Biochemist: What are we starting from, and how does it sit?

The target, a CBS domain-containing protein from Clostridia, or possibly one domain of it: MAEPISKIMETDVYTANENDTIADVLKILVDKRTSGLPIINDNREIVGFISDGDIMKFIAKQDPRIIDMTSFITVWYDIESFDQKLEDLLKINVMELATTKAITVDINEAVDDVARVLGKKKIKKVPVEENGKLVGVVSRSNIIRYIVQKHLS

The starting minibinder: HETEAERQARKRRLYAEIREANRELSELYDENERGKAAGNRDIAFYMRIAMRMQGLFQRIRRLREQAAQ

The predicted pose of the binder on its target:
């Protein structure tokens, strides 16, 4: 398939800004019912990716319950409430948690080359760049829909 | 005085340092859990991990303060 990925990509892409807090990200994930966001700068360049899994992983790793010998013995269990941990998490910058080496594809990539990236890397969707700027996203569903439309309709 | 572009570059460097510290914290957490799963009872082993983690938390706090400036 020699057609460019731009023919099948989604262009209505929800994003986070590199200066957003985790609170800002969570609002977008919930409001838009999505599990992850490309992170962009003011020039729309992709600087990272943040997912609900990244946020859940941060919450799950409750470091440290160990401080010093006396406290180690007496407080080696989690006494911080979920609400206290959440309050702190909500204020931190998204770039503290983000994946900054996100896999992307160029807008001029052919559909079959992008399908190989999704399959080989075992990822569900990939951001699309043009001159370093975010212009779209391609999912496995987009590629499957293209195959059906082109070869089975 | 610092331009907005210079301020953003400084913040990106500070956040990169925080991400590196978080990566080391994650490795220390996993090392601690492996020790517990293996039945390691060497107190010095766990104290060394805890002290290194405490230093990293203090470093992250300082980096966050700098990034907020």
């Amino acid at each position: 398939m020699a057609e460019p990925i731009s023919k099948i990509m989604e262009t209505d892409v929800y994003t986070a800004n590199e200066n957003d807090t985790i609170a800002d990200v969570l609002k977008i994930l919930v409001d838009k019912r999505t599990s992850g966001l490309p992170i962009i700068n003011d020039n729309r360049e992709i600087v990272g990716f943040i997912s609900d899994g990244d946020i859940m992983k941060f919450i799950a790793k409750q470091d440290p319950r160990i401080i010093d010998m006396t406290s180690f013995i007496t407080v080696w269990y989690d006494i911080e409430s979920f609400d206290q941990k959440l309050e702190d998490l909500l204020k931190i910058n998204v770039m503290e948690l983000a994946t900054t080496k996100a896999i992307t594809v160029d807008i001029n990539e052919a559909v079959d080359d992008v399908a190989r990236v999704l399959g080989k890397k075992k990822i569900k969707k990939v951001p699309v760049e043009e001159n370093g700027k975010l212009v779209g996203v391609v999912s496995r569903s987009n590629i499957i829909r293209y195959i059906v439309q082109k070869h089975l309709s | 005085h610092e331009t907005e572009a210079e301020r953003q570059a400084r913040k990106r460097r500070l956040y990169a340092e925080i991400r590196e510290a978080n990566r080391e914290l994650s490795e220390l957490y996993d090392e601690n859990e492996r020790g517990k799963a293996a039945g390691n009872r060497d107190i010095a082993f766990y104290m060394r991990i805890a002290m290194r983690m405490q230093g990293l938390f203090q470093r992250i706090r300082r980096l966050r303060e700098q990034a907020a400036q």

Structural biologist: All structures and outcomes here are computed, with binding judged from modelled interfaces rather than measured. The binder uses two helices. On the first, Q8 and K11 hydrogen-bond to target N19, R12 pairs with target E18, and Y15, I18 and R19 gather around target M95 and E96. On the second, I43, A50, M53 and F57 lie along the target's stretch from D63 to M69, while R64 forms a salt bridge with target E96.

Biochemist: The first step makes A21→L and I43→P in the binder. Gain, loss or neutral?

Structural biologist: A predicted gain, so both carry forward. Position 21, on the first helix, has no lasting target contact either way. Proline at 43 gives up isoleucine's contact with target M69, the binder shifts, and its R64 now also rests against target I92. Proline often suits the start of a helix, but neither substitution can be credited alone.

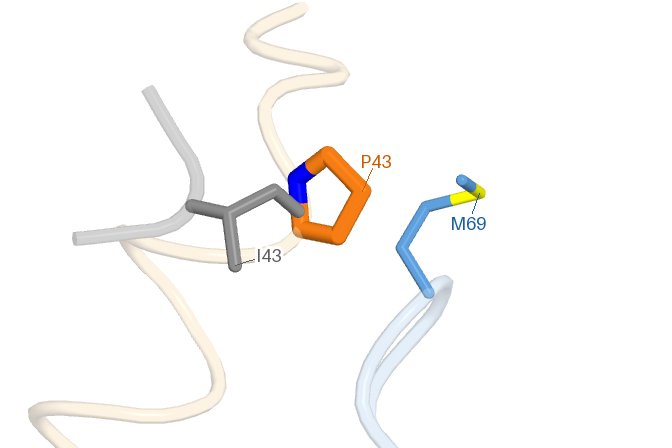
I43→P near target M69, with the old side chain in gray, the new one in orange and target residues in blue. These views use one predicted model apiece and draw its polar contacts as dashes; the discussion ignores those that don't recur across predictions.

Biochemist: Does K36→V bind more or less avidly than the best design so far?

Structural biologist: About equally, by prediction, and it is not kept. The binder repositions, but neither lysine nor valine at this first-helix site holds on to the target.

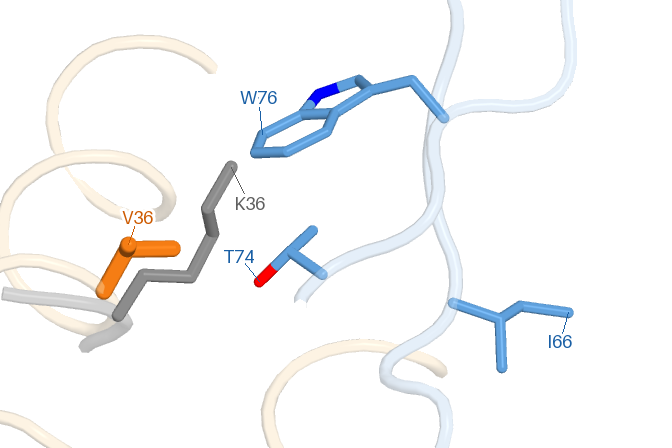
K36→V, with target I66, T74 and W76.

Biochemist: What do Q8→R and Y29→F do to binding?

Structural biologist: They greatly impair predicted binding. On the first helix, Q8 was hydrogen-bonded to target N19 and Y29 lay against target K61. The variant cannot be placed reliably, so I cannot say whether the added charge, the missing hydroxyl or both are responsible.

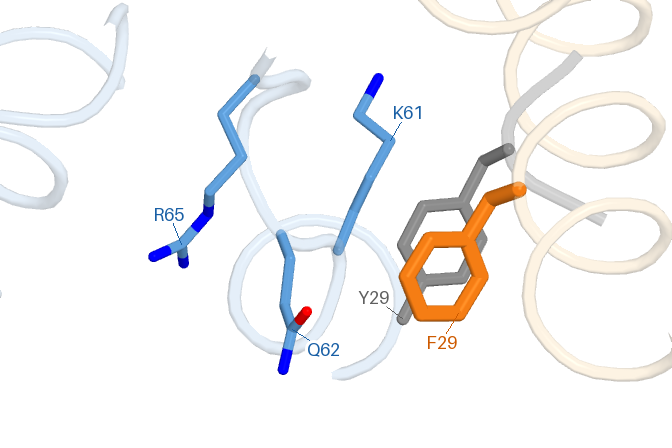
Y29→F, with target K61, Q62 and R65.

Biochemist: A colleague thinks Y15→E binds more poorly than the best design so far. Is that true?

Structural biologist: The prediction agrees, by a wide margin. The tyrosine lay across target N93, M95 and E96, and the variant finds no dependable binding position. Glutamate probably fails by removing a broad ring and bringing negative charge near target E96.

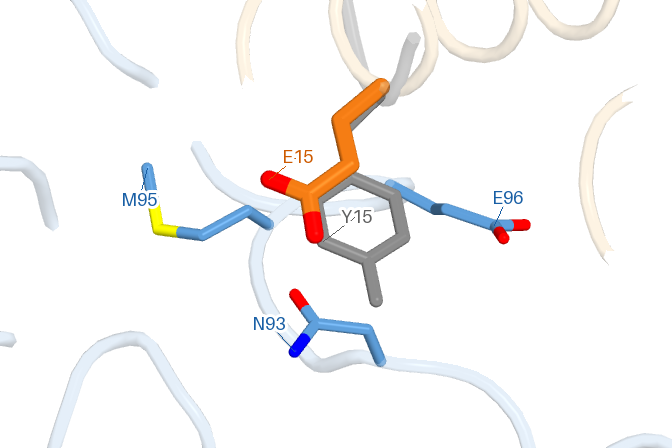
Y15→E, with target N93, M95 and E96.

Biochemist: Would a variant with S26→N and R64→E outcompete the best design so far?

Structural biologist: No, it is expected to lose badly. Binder S26 only grazed target K61, whereas R64 leaned on target I92 and formed a salt bridge with E96. Reversing that charge is the likelier culprit, though the substitutions came together and the variant's placement is too uncertain to show new contacts.

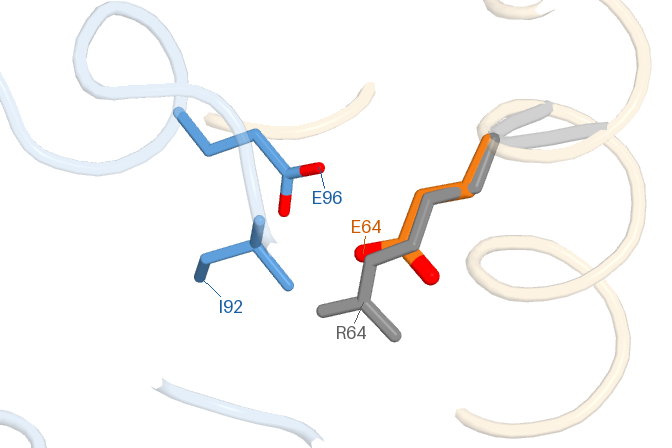
R64→E, with the variant laid onto the earlier design's pose beside target I92 and E96.

Biochemist: How would you label M47→L: gain, loss or neutral?

Structural biologist: Neutral in the prediction, so methionine stays. On the second helix it touched target F72, which leucine does not maintain. That contact apparently contributes little.

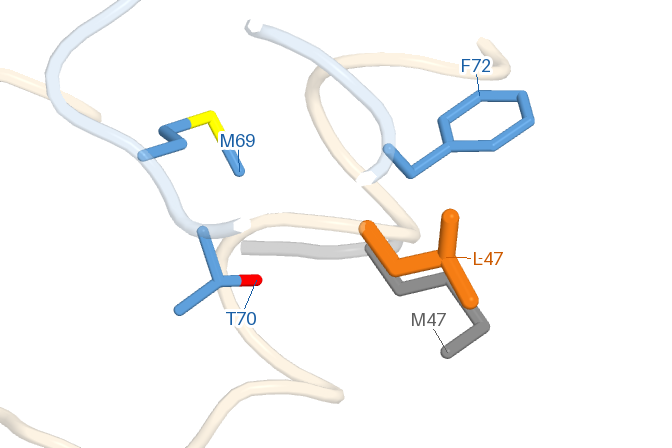
M47→L, with target M69, T70 and F72.

Biochemist: Is binding more or less avid with F57→N?

Structural biologist: More avid, as modelled, and this becomes the best design so far. By now the second-helix phenylalanine has lost its starting contacts with target D63 and P64. Asparagine just brushes target Y77, and the binder shifts. So light a contact hardly explains the gain; shedding an idle, bulky ring may let the helices settle differently.

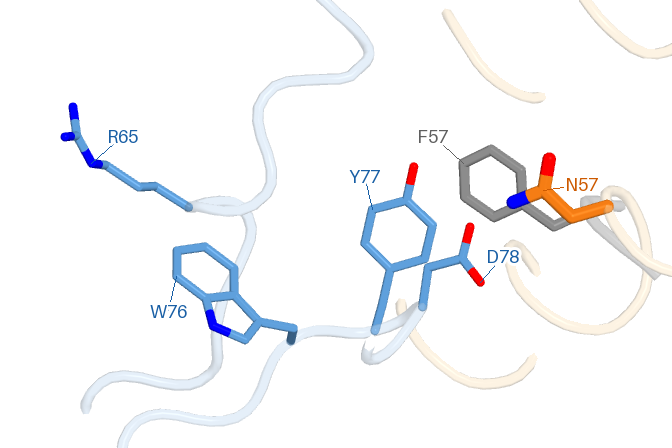
F57→N, with target R65, W76, Y77 and D78.

Biochemist: Explain the effect of N22→H, E24→Q, K36→V and M53→R together.

Structural biologist: They enhance predicted binding, and all four carry forward. Binder N22 hydrogen-bonded to the backbone of target E96; histidine also bonds to that residue, and sets its ring against it and F58. Position 24 stays clear of the target. V36 nestles against target R65 and I67, which lysine only skimmed, while position 53 trades target Y77 for P64.

The binder shifts as well, bringing its Y29 onto target D63 and P64, and its N32 onto P64. The first helix's firmer hold on this loop plausibly helps, but no single substitution earns the credit, and K36→V alone was neutral in an earlier design.

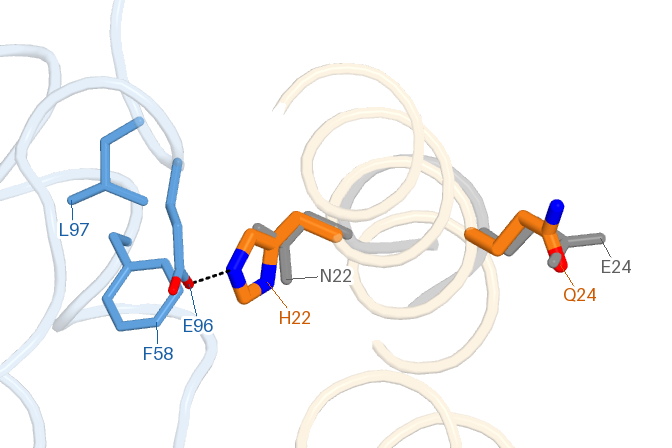
N22→H and E24→Q, with target F58, E96 and L97.

Biochemist: My colleague expects weaker binding from M47→T. Do you?

Structural biologist: No, predicted binding is comparable, and the substitution is not adopted. Threonine sits against target W76, which methionine only grazed. As with leucine, changing this position's contacts makes little difference.

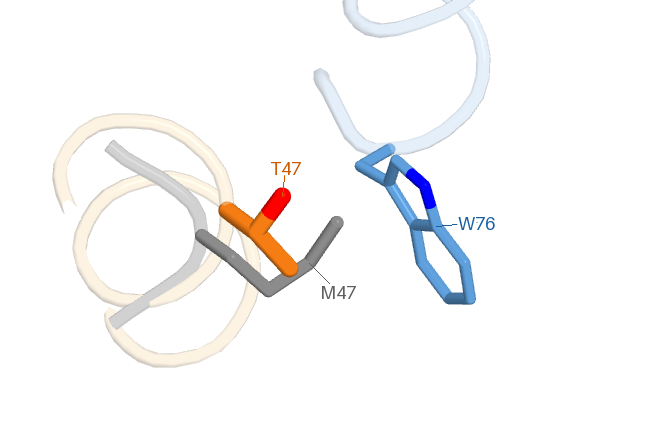
M47→T, with target W76.

Biochemist: Would N32→W with M47→I win the target from the best design so far?

Structural biologist: No, it is predicted to fall far behind. Binder N32, on the first helix, touched target P64 and hydrogen-bonded to Y77 and the backbone of R65. Tryptophan lies along target P64, R65 and I66 but makes neither bond, and isoleucine at 47 loses the faint touch on W76. Binder E33 also loses its backbone bond, and Y29 and V36 lose contacts, despite a new salt bridge from binder R53 to target D78. Since 47 tolerated other changes, I suspect the tryptophan.

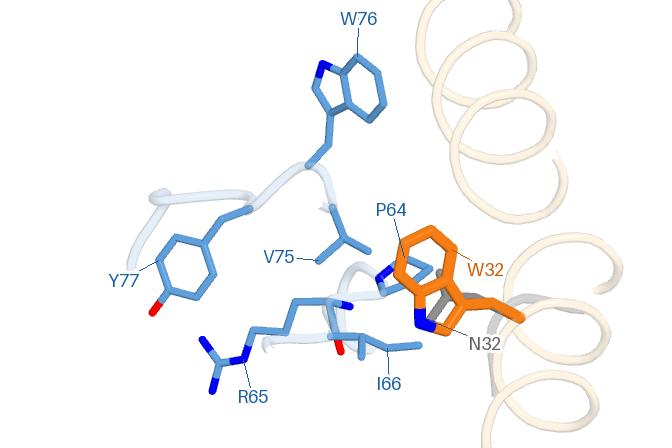
N32→W, with target P64, R65, I66, V75, W76 and Y77.

Biochemist: Is N32→F with R53→A a gain, a loss or neutral?

Structural biologist: A large predicted loss. Phenylalanine touches target Y77 but cannot make asparagine's hydrogen bonds, and alanine lets go of target P64. The binder moves, its E33 loses the bond to the target's R65 backbone, and its A50 leaves Y77. Both aromatic replacements suggest that 32 needs a small polar side chain, although neither was tried alone.

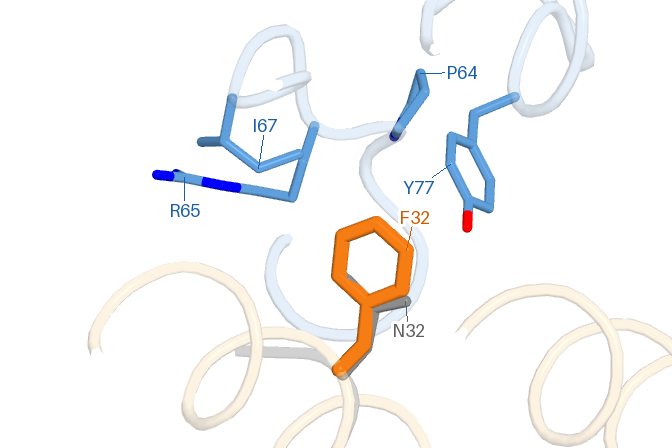
N32→F, with target P64, R65, I67 and Y77.

Biochemist: Does H22→R hold the target more or less avidly?

Structural biologist: Less avidly, according to the prediction. Arginine still touches target F58 and forms a salt bridge with E96, but lacks histidine's close fit against that glutamate. Binder A50 also parts from target Y77, and binder R64 from I92. A compact ring seems to fit here better than a long, charged chain.

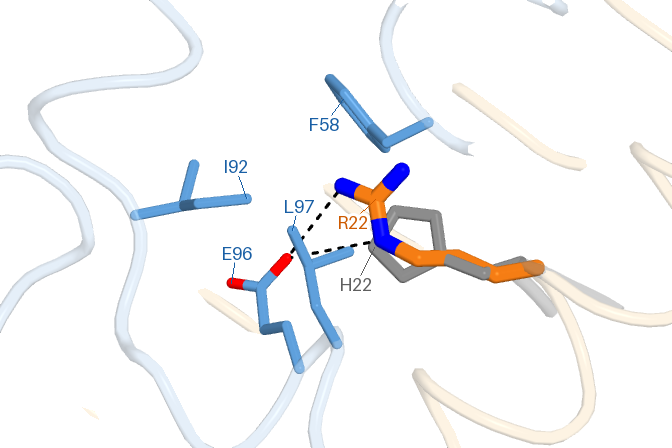
H22→R, with target F58, I92, E96 and L97.

Biochemist: What happens to binding with R41→V and P43→L?

Structural biologist: It is severely impaired in the model. Neither position, 41 in the binder's loop or 43 early in its second helix, holds the target before or after. Yet the binder shifts: its H22 no longer lies against target E96, and its S26 and N32 lose hydrogen bonds to target K61 and R65. Local contacts do not explain this, but the turn may set how the helices are presented.

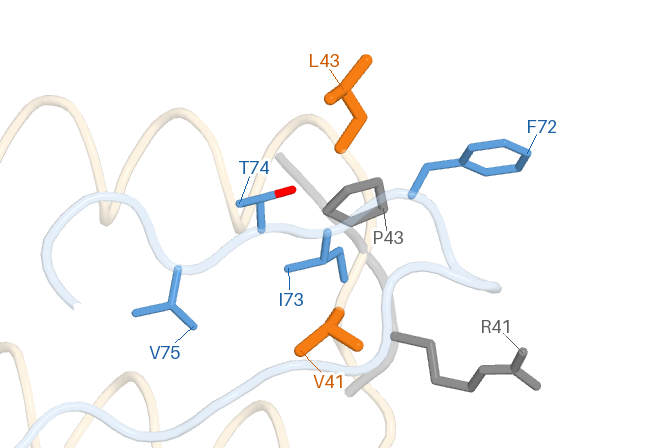
R41→V and P43→L, with target F72, I73, T74 and V75.

Biochemist: Is my colleague's guess true, that R12→D binds more poorly?

Structural biologist: Yes, it is predicted to be weaker. The first-helix arginine formed a salt bridge with target E18, and aspartate puts a like charge there instead. Binder Q8 picks up a hydrogen bond to E18, while Y29 slips off target D63. Exchanging attraction for repulsion is the probable cause.

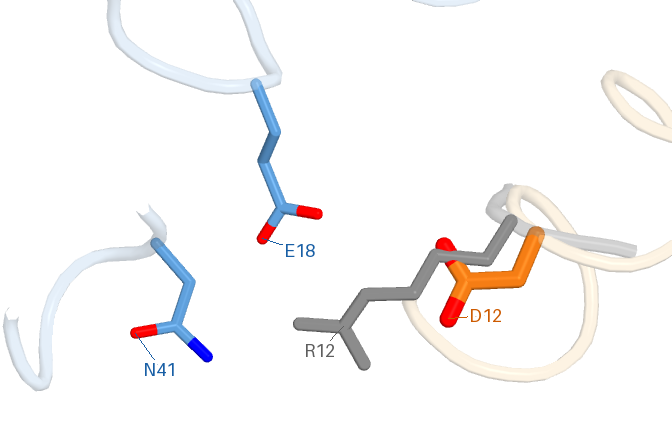
R12→D, with target E18 and N41.

Biochemist: Could a variant with E33→F, R41→N, I49→V and R53→A outcompete the best design so far?

Structural biologist: No, it is expected to lose heavily. Binder E33 lay against target R65, pairing with its charge and hydrogen-bonding to its backbone; phenylalanine does none of this. Position 41 remains out of contact, 49 loses a light touch on target Y77, and 53 now only skims P64. As the binder shifts, its S26 and D30 lose their bonds to target K61, and its H22 eases off E96. New contacts from binder Y29 to target D63 and binder P43 to target F72 evidently do not compensate. The blame cannot be divided among the four.

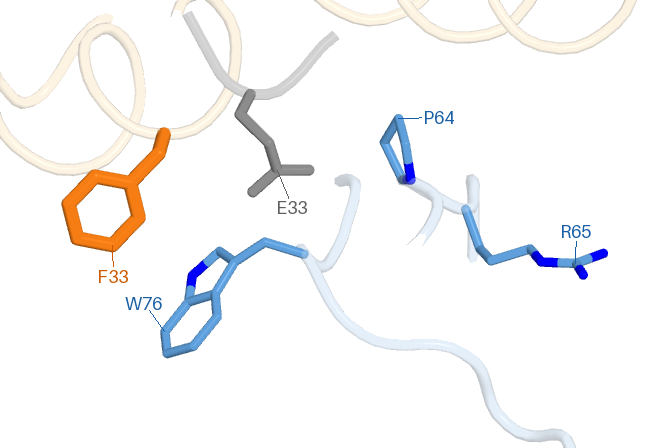
E33→F, with target P64, R65 and W76.

Biochemist: And E33→Y alone: gain, loss or neutral?

Structural biologist: A predicted loss. Tyrosine gives up all of glutamate's interactions with target R65, and neighbouring binder N32 loses its hold on target P64 and the R65 backbone, although binder P43 reaches target F72. This isolates position 33, and suggests that its carboxylate helps secure its neighbour too.

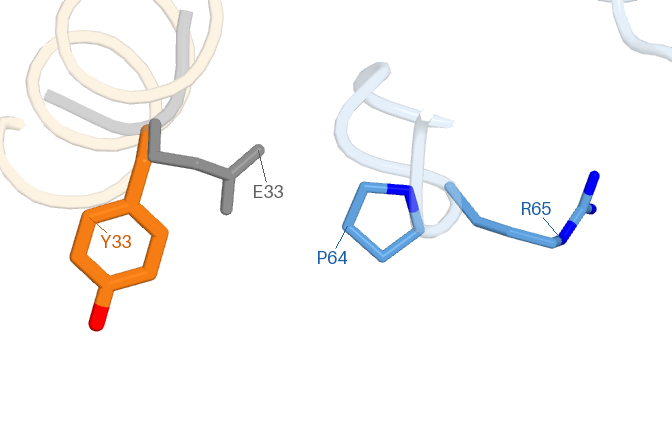
E33→Y, with target P64 and R65.

Biochemist: Which design is best overall?

Structural biologist: The one from step eight, carrying A21→L, N22→H, E24→Q, K36→V, I43→P, M53→R and F57→N. It is predicted to bind far better than the start, with a confidently modelled interface.

Its sequence: HETEAERQARKRRLYAEIRELHRQLSELYDENERGVAAGNRDPAFYMRIAMRRQGLNQRIRRLREQAAQ

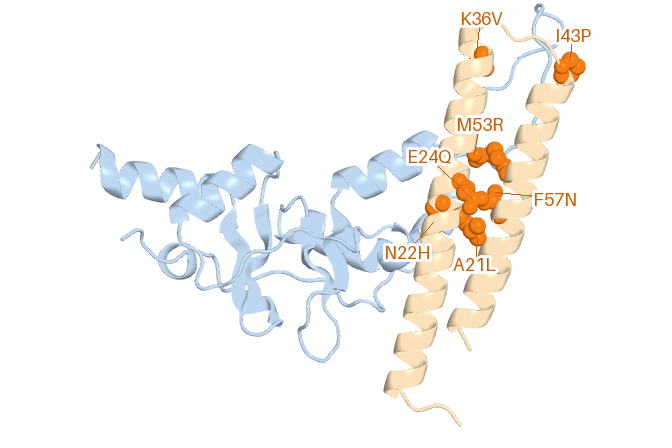
The whole final complex, with the target in pale blue, the binder in pale orange and side chains that differ from the start as orange spheres.

Biochemist: So what does this target want from a binder?

Structural biologist: The predictions favor a long first helix that spans several patches, supported by the second. Around target M95 and E96, they favor the binder's aromatic Y15 and compact H22, flanked by I18, R19 and R64. Toward target E18, they favor a positive charge at binder position 12.

Along the target's K61 to I67 loop, the favored design uses S26 and D30 to bond with K61, Y29 to cover the loop, a small amide at 32 and a carboxylate at 33 to grip R65, and V36, Y46 and R53 for nonpolar contact. Asparagine is preferred to phenylalanine at 57, while 47 is fairly tolerant.

They disfavor acids facing target E18 or E96, and aromatic rings replacing the hydrogen-bonding side chains at 32 and 33. They also argue for leaving the turn around binder R41 and P43 alone, though it makes no steady contact. The evidence is firmest for 12, 15, 22, 33, 47 and 57, where single substitutions isolate the effect.